Client: The target is a ferritin/DPS domain-containing protein from Eubacteriales, possibly just one domain of it. Its sequence is: MDIEKLVDDFFESLPCKADQPYPETEVEGQNLRYAKLLMDAYSDGEKAEMTAITQYMHHHLTIQNKEIANVELCIALIEMKHLEMLGDLIKKLGGNPKYRNSNKSWWDGGQVAYGDTTEFKLKLDIEAEKAAIEGYKTLISEIKDKHVITALQRILDDEIVHLNILMALYRKYFNR

The starting design is a 67-residue minibinder: MKLDLEEIIKDLNEVIEILEEKGFEDLADLVELALPVIDTIEDPEERLIIAYRFGKMFVGQKEYYKN

Computed backbone of the complex, before any changes:
Amino acid sequence: MDIEKLVDDFFESLPCKADQPYPETEVEGQNLRYAKLLMDAYSDGEKAEMTAITQYMHHHLTIQNKEIANVELCIALIEMKHLEMLGDLIKKLGGNPKYRNSNKSWWDGGQVAYGDTTEFKLKLDIEAEKAAIEGYKTLISEIKDKHVITALQRILDDEIVHLNILMALYRKYFNR
Amino acid sequence: MKLDLEEIIKDLNEVIEILEEKGFEDLADLVELALPVIDTIEDPEERLIIAYRFGKMFVGQKEYYKN
Repeated sequence: MDIEKLVDDFFESLPCKADQPYPETEVEGQNLRYAKLLMDAYSDGEKAEMTAITQYMHHHLTIQNKEIANVELCIALIEMKHLEMLGDLIKKLGGNPKYRNSNKSWWDGGQVAYGDTTEFKLKLDIEAEKAAIEGYKTLISEIKDKHVITALQRILDDEIVHLNILMALYRKYFNR
Repeated sequence: MKLDLEEIIKDLNEVIEILEEKGFEDLADLVELALPVIDTIEDPEERLIIAYRFGKMFVGQKEYYKN
């Protein structure tokens, strides 16, 4: 069996994503300005996929509630798919998808939000998803390449699913 | 990338060592999180798939950090 097909089938089976298949990562042409814009969604600040992956992995390991911890892992895995899509787009736009921002600063863990309790960790996750949604909406408004917009919209659809799942978990366990 | 969990873990540990040696402490910490996450996965096929994705993410960029 082809390992890439096995991996793709596994990720397509995850319940923490939008229903539509992932589009091909295509571009209309090279554009270094667009590549730089994507670098920040890739690895800069609280909105970045690198930051999200780290935060969800840490929450998966540290939250004892198994339902919540399993959702954190599911979301972390989908954020890794987003990172791959962004990396491919950056490369095709003529950039180099190193783990650094558009100002050439390397990604650092100080951008990850940490909390002491499960409730606060979920609140931090919810705020991170809200920031990601706004970040992708802004990014889509600044880009004219229709292929890049299609990929970014698909990523945004996943972030909306993440927010809804996290809010439902928060209501289930902590809404009084 | 190899379809061998032991080889993937070995490669991830090598990347951690390179990152630490070159002063990329925060990236090293991220790669270090991957190891216990893999250990939480009980199903052997799922564990291998997830380990493979971590390997693709971090080992694929190994040569960049050696400079």

How does it sit?

Consultant: All structures and binding effects here are computed, not measured. The binder lays its second and third helices across a largely hydrophobic face. Binder Ile49, Ile50, Phe54 and Met57 cover a patch including target Val7, Phe10, Leu77 and Met80, while binder Arg53 and Lys56 form salt bridges with target Glu84. At one edge, binder Val37 and Thr40 meet target His60. Elsewhere, binder Phe24, Leu27, Gln61, Tyr64 and Tyr65 line a target loop carrying Lys98, Tyr99, Trp106 and Trp107. This design is the initial baseline.

Client: The first round mutates the binder with Arg53Glu and Gln61Pro. What happens?

Consultant: The calculation strongly disfavors the pair and finds no reliable pose. In the baseline, Arg53 touches target Val7, Phe11 and Met80 and pairs with Glu84, while Gln61 hydrogen-bonds to the backbone of target Pro97. Glutamate reverses a charge and proline tends to break helices, but this round cannot separate their effects.

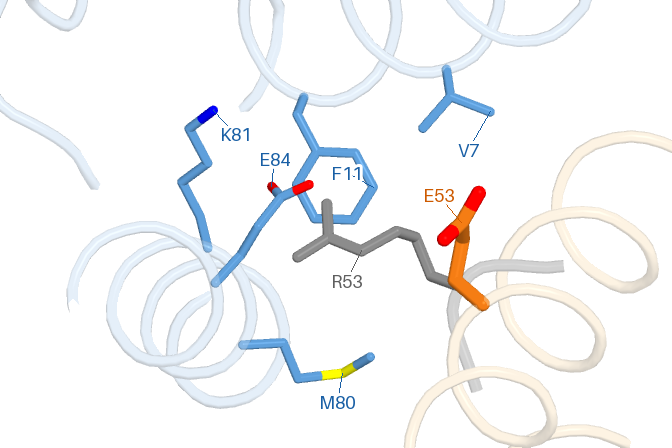
Arg53Glu overlaid on the baseline pose near target Val7, Phe11, Met80 and Glu84, with the old side chain gray, the new one orange and target residues blue. Each close-up shows one of several predicted models, with close polar atoms joined by dashes; the description keeps to bonds found in a majority of the models.

Client: What about Ile41Tyr with Tyr52Ala?

Consultant: That is a large predicted loss, with no dependable placement. Binder Ile41, in a loop, only grazes target Leu73, whereas Tyr52, in the third helix, covers target Ile3 and Val7 and hydrogen-bonds to Glu4. Alanine can replace neither ring nor hydroxyl, though the added bulk at 41 may also matter.

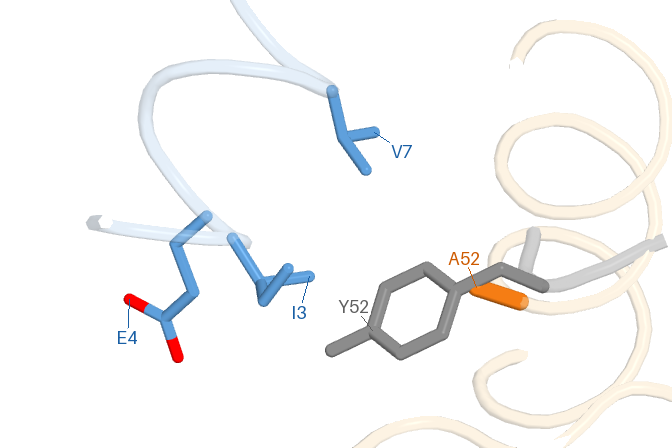
Tyr52Ala beside target Ile3, Glu4 and Val7.

Client: And Val37Met with Tyr52Lys?

Consultant: The predicted effect is strongly negative, and the pose is again uncertain. Binder Val37 nestles against target Met57, His60 and Leu61, where a longer side chain might not fit. Lysine at 52 could in principle pair with target Glu4, but it gives up the broad aromatic surface.

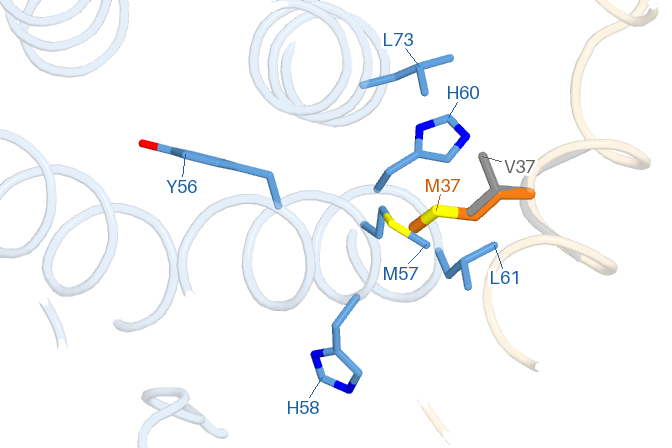
Val37Met overlaid on the baseline pose near target Met57, His60 and Leu61.

Client: How do Glu46Met and Tyr64Gln fare?

Consultant: This variant is predicted to bind much more weakly. Both positions keep their target partners, Phe10 for 46 and Lys98 for 64. Elsewhere, binder Asp26 and Gln61 lose their hydrogen bonds to the backbone of target Gly109 and Pro97. That suggests a looser hold on the loop, though the contacts hardly explain so large a drop.

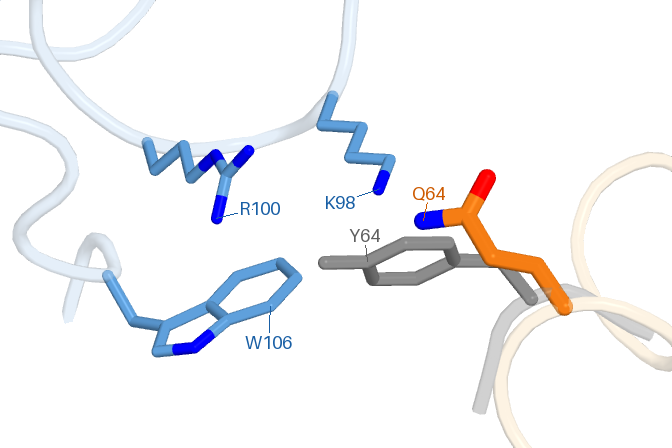
Tyr64Gln beside target Lys98, Arg100 and Trp106.

Client: What do Leu3Ile and Met57Ile do?

Consultant: They are predicted to be harmful. Binder residue 3 still touches target Ile3. Binder Met57, however, reaches target Ile53, Met80 and Leu83 and makes a backbone hydrogen bond to Tyr99, whereas isoleucine keeps only Met80. Binder Arg53 also leaves Met80. A long, flexible side chain probably suits this recess better than a branched one.

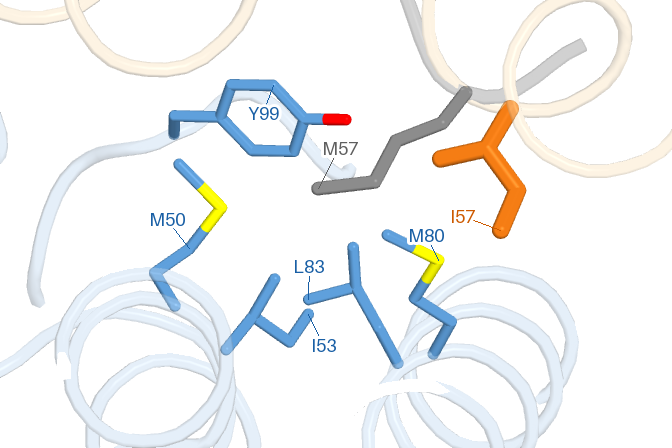
Met57Ile among target Met50, Ile53, Met80, Leu83 and Tyr99.

Client: Suppose we take Pro36Arg and Phe54Gln.

Consultant: A large loss is predicted, without a convincing bound arrangement. Binder Pro36 rests on target Leu61, and Phe54 lies against target Met57 and Met80. Both mutations put polar groups on greasy surfaces, so either could be responsible.

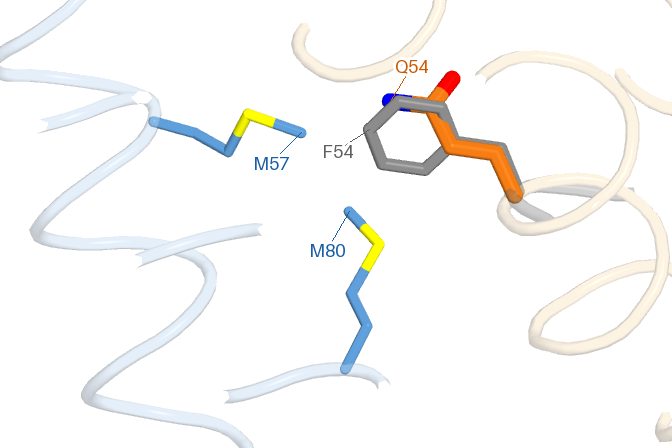
Phe54Gln beside target Met57 and Met80.

Client: What of Ile41Thr with Phe58Leu?

Consultant: They are heavily disfavored by the calculation, which settles on no clear pose. Binder Ile41 and Phe58 only brush target Leu73 and Tyr99, respectively, so direct contacts explain little. They may instead support the binder's own fold.

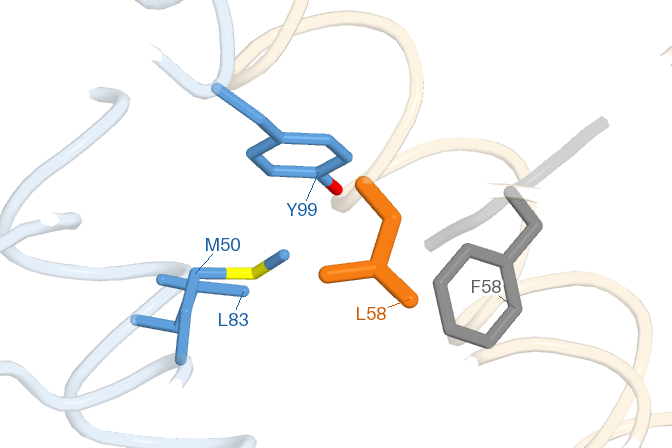
Phe58Leu overlaid on the baseline pose near target Met50, Leu83 and Tyr99.

Client: How about Asp26Glu and Leu27Met, in the second helix?

Consultant: These are predicted to be harmless but bring no real gain, so the baseline stays. Binder Glu26 loses the hydrogen bond to target Gly109 and remains near the like-charged Asp108. Met27 keeps target Tyr99 and Trp107 and adds Met50. The extra packing may offset the lost bond.

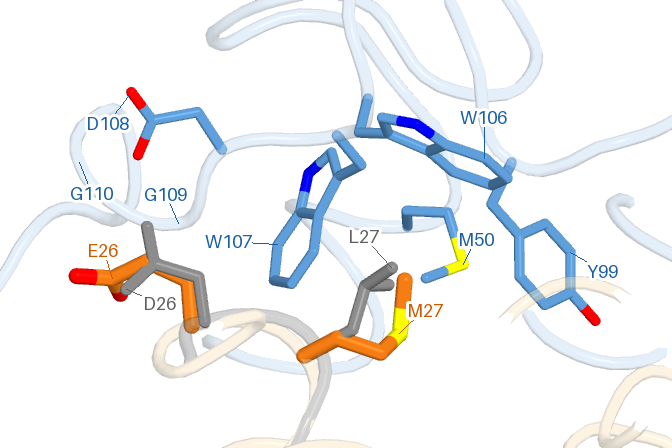
Asp26Glu and Leu27Met near target Met50, Tyr99, Trp107, Asp108 and Gly109.

Client: And Phe24Val together with Tyr65Ile?

Consultant: The pair is predicted to be very harmful, leaving the pose in doubt. Both original binder rings lie against target Trp106. Smaller branched side chains may cover its flat indole poorly, though neither mutation is tested alone.

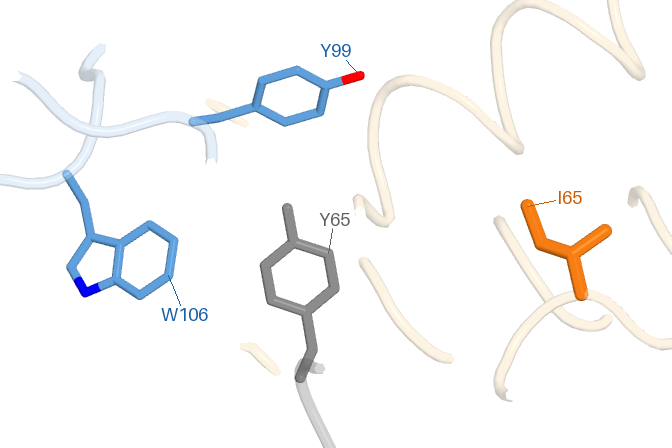
Tyr65Ile overlaid on the baseline pose near target Tyr99 and Trp106.

Client: What comes of Tyr64Glu with Tyr65Val?

Consultant: Much weaker binding is predicted, with no trustworthy pose. These binder tyrosines end the third helix, against target Lys98 and Trp106. Glutamate might attract the lysine, but that apparently cannot make up for removing both rings.

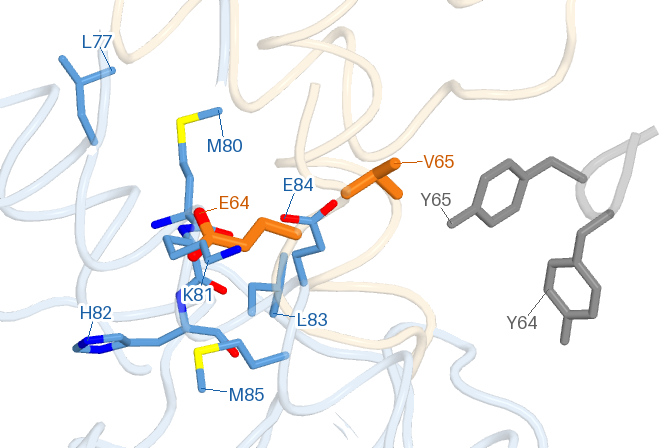
Tyr64Glu and Tyr65Val overlaid on the baseline pose, with target Leu77 and Met80 through Met85 drawn.

Client: What does the calculation make of Arg53Lys and Tyr65Ala?

Consultant: It disfavors them. Binder Lys53 keeps target Val7, Phe11 and the Glu84 salt bridge but loses Met80. Ala65 no longer reaches Trp106, and binder Asp26 lets go of target Gly109. Keeping the positive charge is evidently not enough, and the missing ring is a plausible cost.

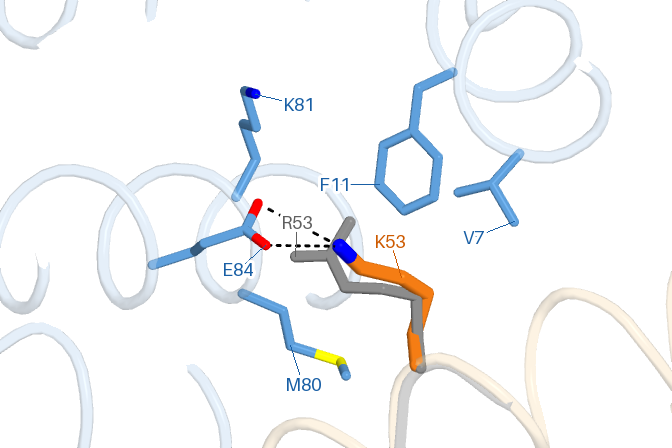
Arg53Lys among target Val7, Phe11, Met80, Lys81 and Glu84.

Client: And Ala28Lys with Arg53Glu?

Consultant: This is a predicted gain, and it becomes the baseline. Binder position 28 has no lasting target contact before or after. Glu53 keeps target Val7 and Phe11, but loses Met80 and trades the salt bridge for a like charge near Glu84. Meanwhile, binder Asp26 gains target Trp107 and Leu27 gains Trp106. That loop packing may outweigh the repulsion, but neither mutation can be credited alone. The result also makes proline the likelier problem in the first round.

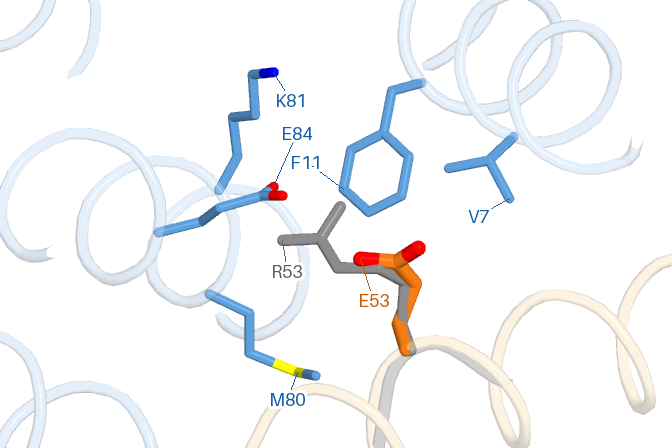
Arg53Glu among target Val7, Phe11, Met80, Lys81 and Glu84.

Client: From there, what about Tyr65Phe and Asn67Gln?

Consultant: The variant is predicted to bind more tightly, and both mutations carry forward into the baseline. Going into this round, binder Tyr65 only skims target Tyr99, whereas Phe65 sits against both Tyr99 and Trp106. Terminal Gln67 adds a faint touch on target Lys98, and binder Leu27 gains Trp107. Dropping the hydroxyl may let the ring settle among the aromatics, although the mutations are not isolated.

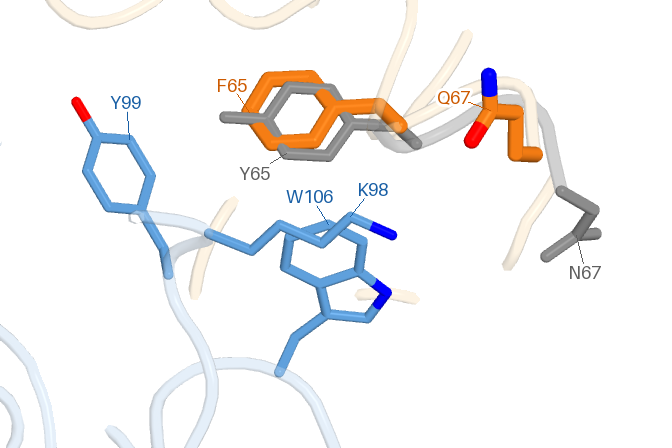
Tyr65Phe and Asn67Gln near target Lys98, Tyr99 and Trp106.

Client: How do Gly60Glu and Gln61Arg compare?

Consultant: Their predicted effect is sharply negative, with no secure pose. Binder Gly60 has no stable target contact, and Gln61 leans on target Tyr99. Two larger, charged side chains might crowd the approach to that loop.

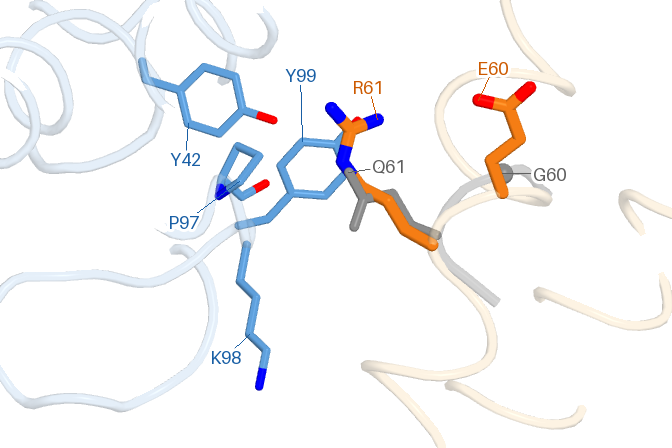
Gly60Glu and Gln61Arg overlaid on the baseline pose near target Tyr42, Pro97, Lys98 and Tyr99.

Client: And Gln61Arg paired with Tyr64Asp?

Consultant: That is another large predicted loss with an unresolved pose. Arginine again replaces the neutral binder residue on target Tyr99, and aspartate removes the ring against target Lys98. Arg61 is common to both rounds, which makes it suspect, but every variant replacing Tyr64 also fares badly.

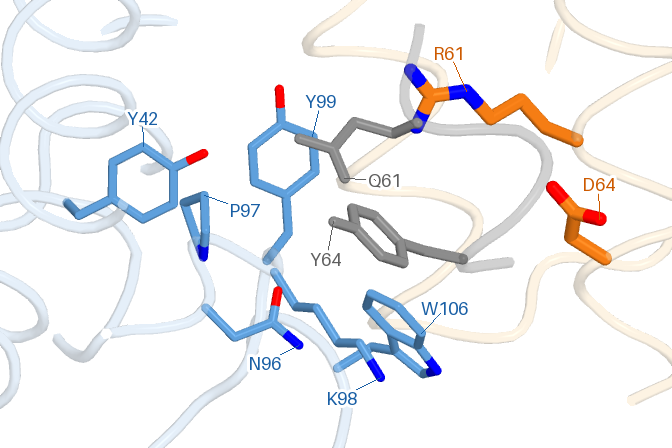
Gln61Arg and Tyr64Asp overlaid on the baseline pose near target Pro97, Lys98, Tyr99 and Trp106.

Client: What happens with Thr40Ala and Gln67Ser?

Consultant: The calculation disfavors them by a wide margin. Binder Thr40 touches and hydrogen-bonds to target His60. Alanine does neither, and binder Val37 loses His60 too. Ser67 gives up only a marginal contact with target Lys98, so release of the histidine seems the likelier cause.

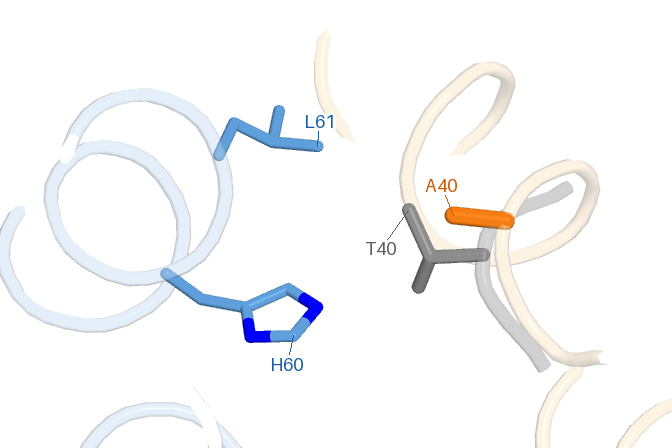
Thr40Ala beside target His60 and Leu61.

Client: What about Phe24Glu and Glu53Ala?

Consultant: Predicted binding is essentially unchanged, and the baseline stands. Binder Glu24 stays against target Trp106 and adds a hydrogen bond to it. Ala53 keeps target Phe11, loses Val7 and removes the like charge beside Glu84. Gains and losses may cancel, but neither a ring at 24 nor a charge at 53 appears essential.

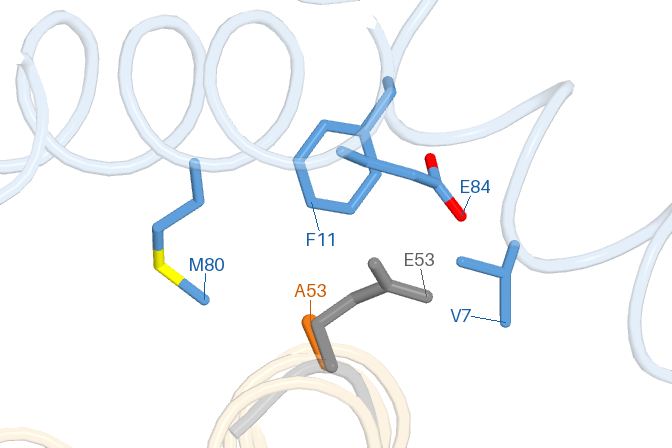
Glu53Ala among target Val7, Phe11, Met80 and Glu84.

Client: And Val37Ile with Glu53Asp?

Consultant: They are predicted to be severely harmful, and no firm pose emerges. Isoleucine adds bulk where binder Val37 meets target Met57, His60 and Leu61, echoing the methionine variant. Aspartate holds its charge closer to the backbone than glutamate and is poorer in helices. Shortness alone is an unlikely cause, since the Ala53 variant holds up.

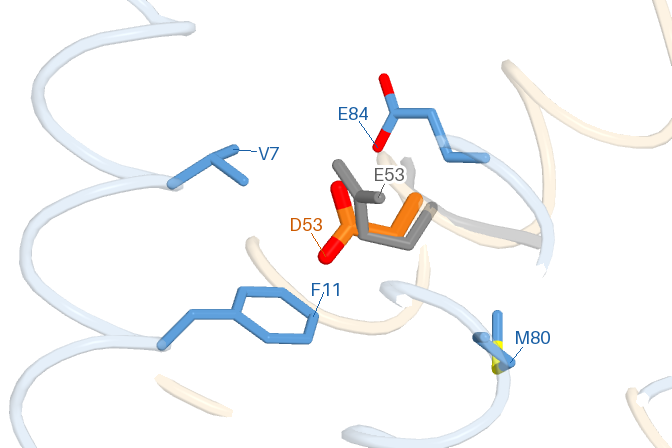
Glu53Asp overlaid on the baseline pose near target Val7, Phe11, Met80 and Glu84.

Client: Which design is best overall?

Consultant: The one carrying Ala28Lys, Arg53Glu, Tyr65Phe and Asn67Gln. It is predicted to bind much more tightly than the start, with a confidently modelled interface. Its sequence is: MKLDLEEIIKDLNEVIEILEEKGFEDLKDLVELALPVIDTIEDPEERLIIAYEFGKMFVGQKEYFKQ

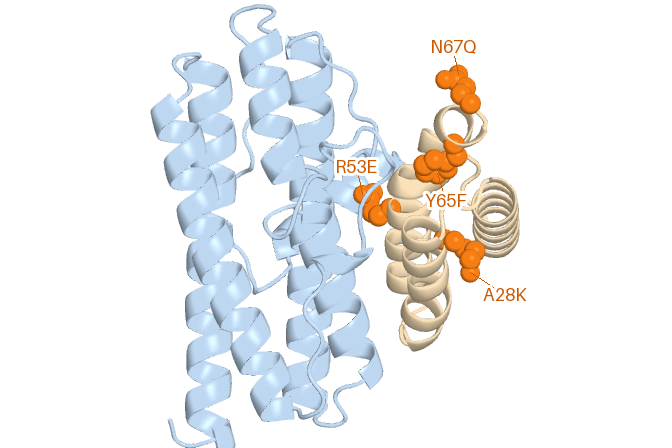
The whole final complex, with the target pale blue, the binder pale orange and side chains that differ from the start as orange spheres.

Client: So what does this target want from a binder?

Consultant: The predictions favor broad hydrophobic coverage with well-placed hydrogen bonds, though paired mutations make each assignment an inference. On the target's helices, that means binder Tyr52 by Ile3, Glu4 and Val7, Phe54 on the methionines, and a flexible Met57 reaching Ile53, Met80 and Leu83. Binder Leu30, Ile49, Ile50 and the salt-bridging Lys56 also line the interface but go untested. Beside target His60, the preference is for compact Val37 and hydrogen-bonding Thr40.

Along the target's aromatic loop, the predictions favor leucine or methionine at binder position 27, glutamine at 61, tyrosine at 64 and a ring at 65, with phenylalanine in the best design. Positions 24 and 53 allow some variety, and a salt bridge from 53 is dispensable.

They argue against extra bulk at 37, a polar residue at 54, branching at 57, proline or arginine at 61, and removing the rings at 52, 64 or 65. They also advise caution with binder Ile41 and Phe58, since slight contact with the target does not make a residue free to change.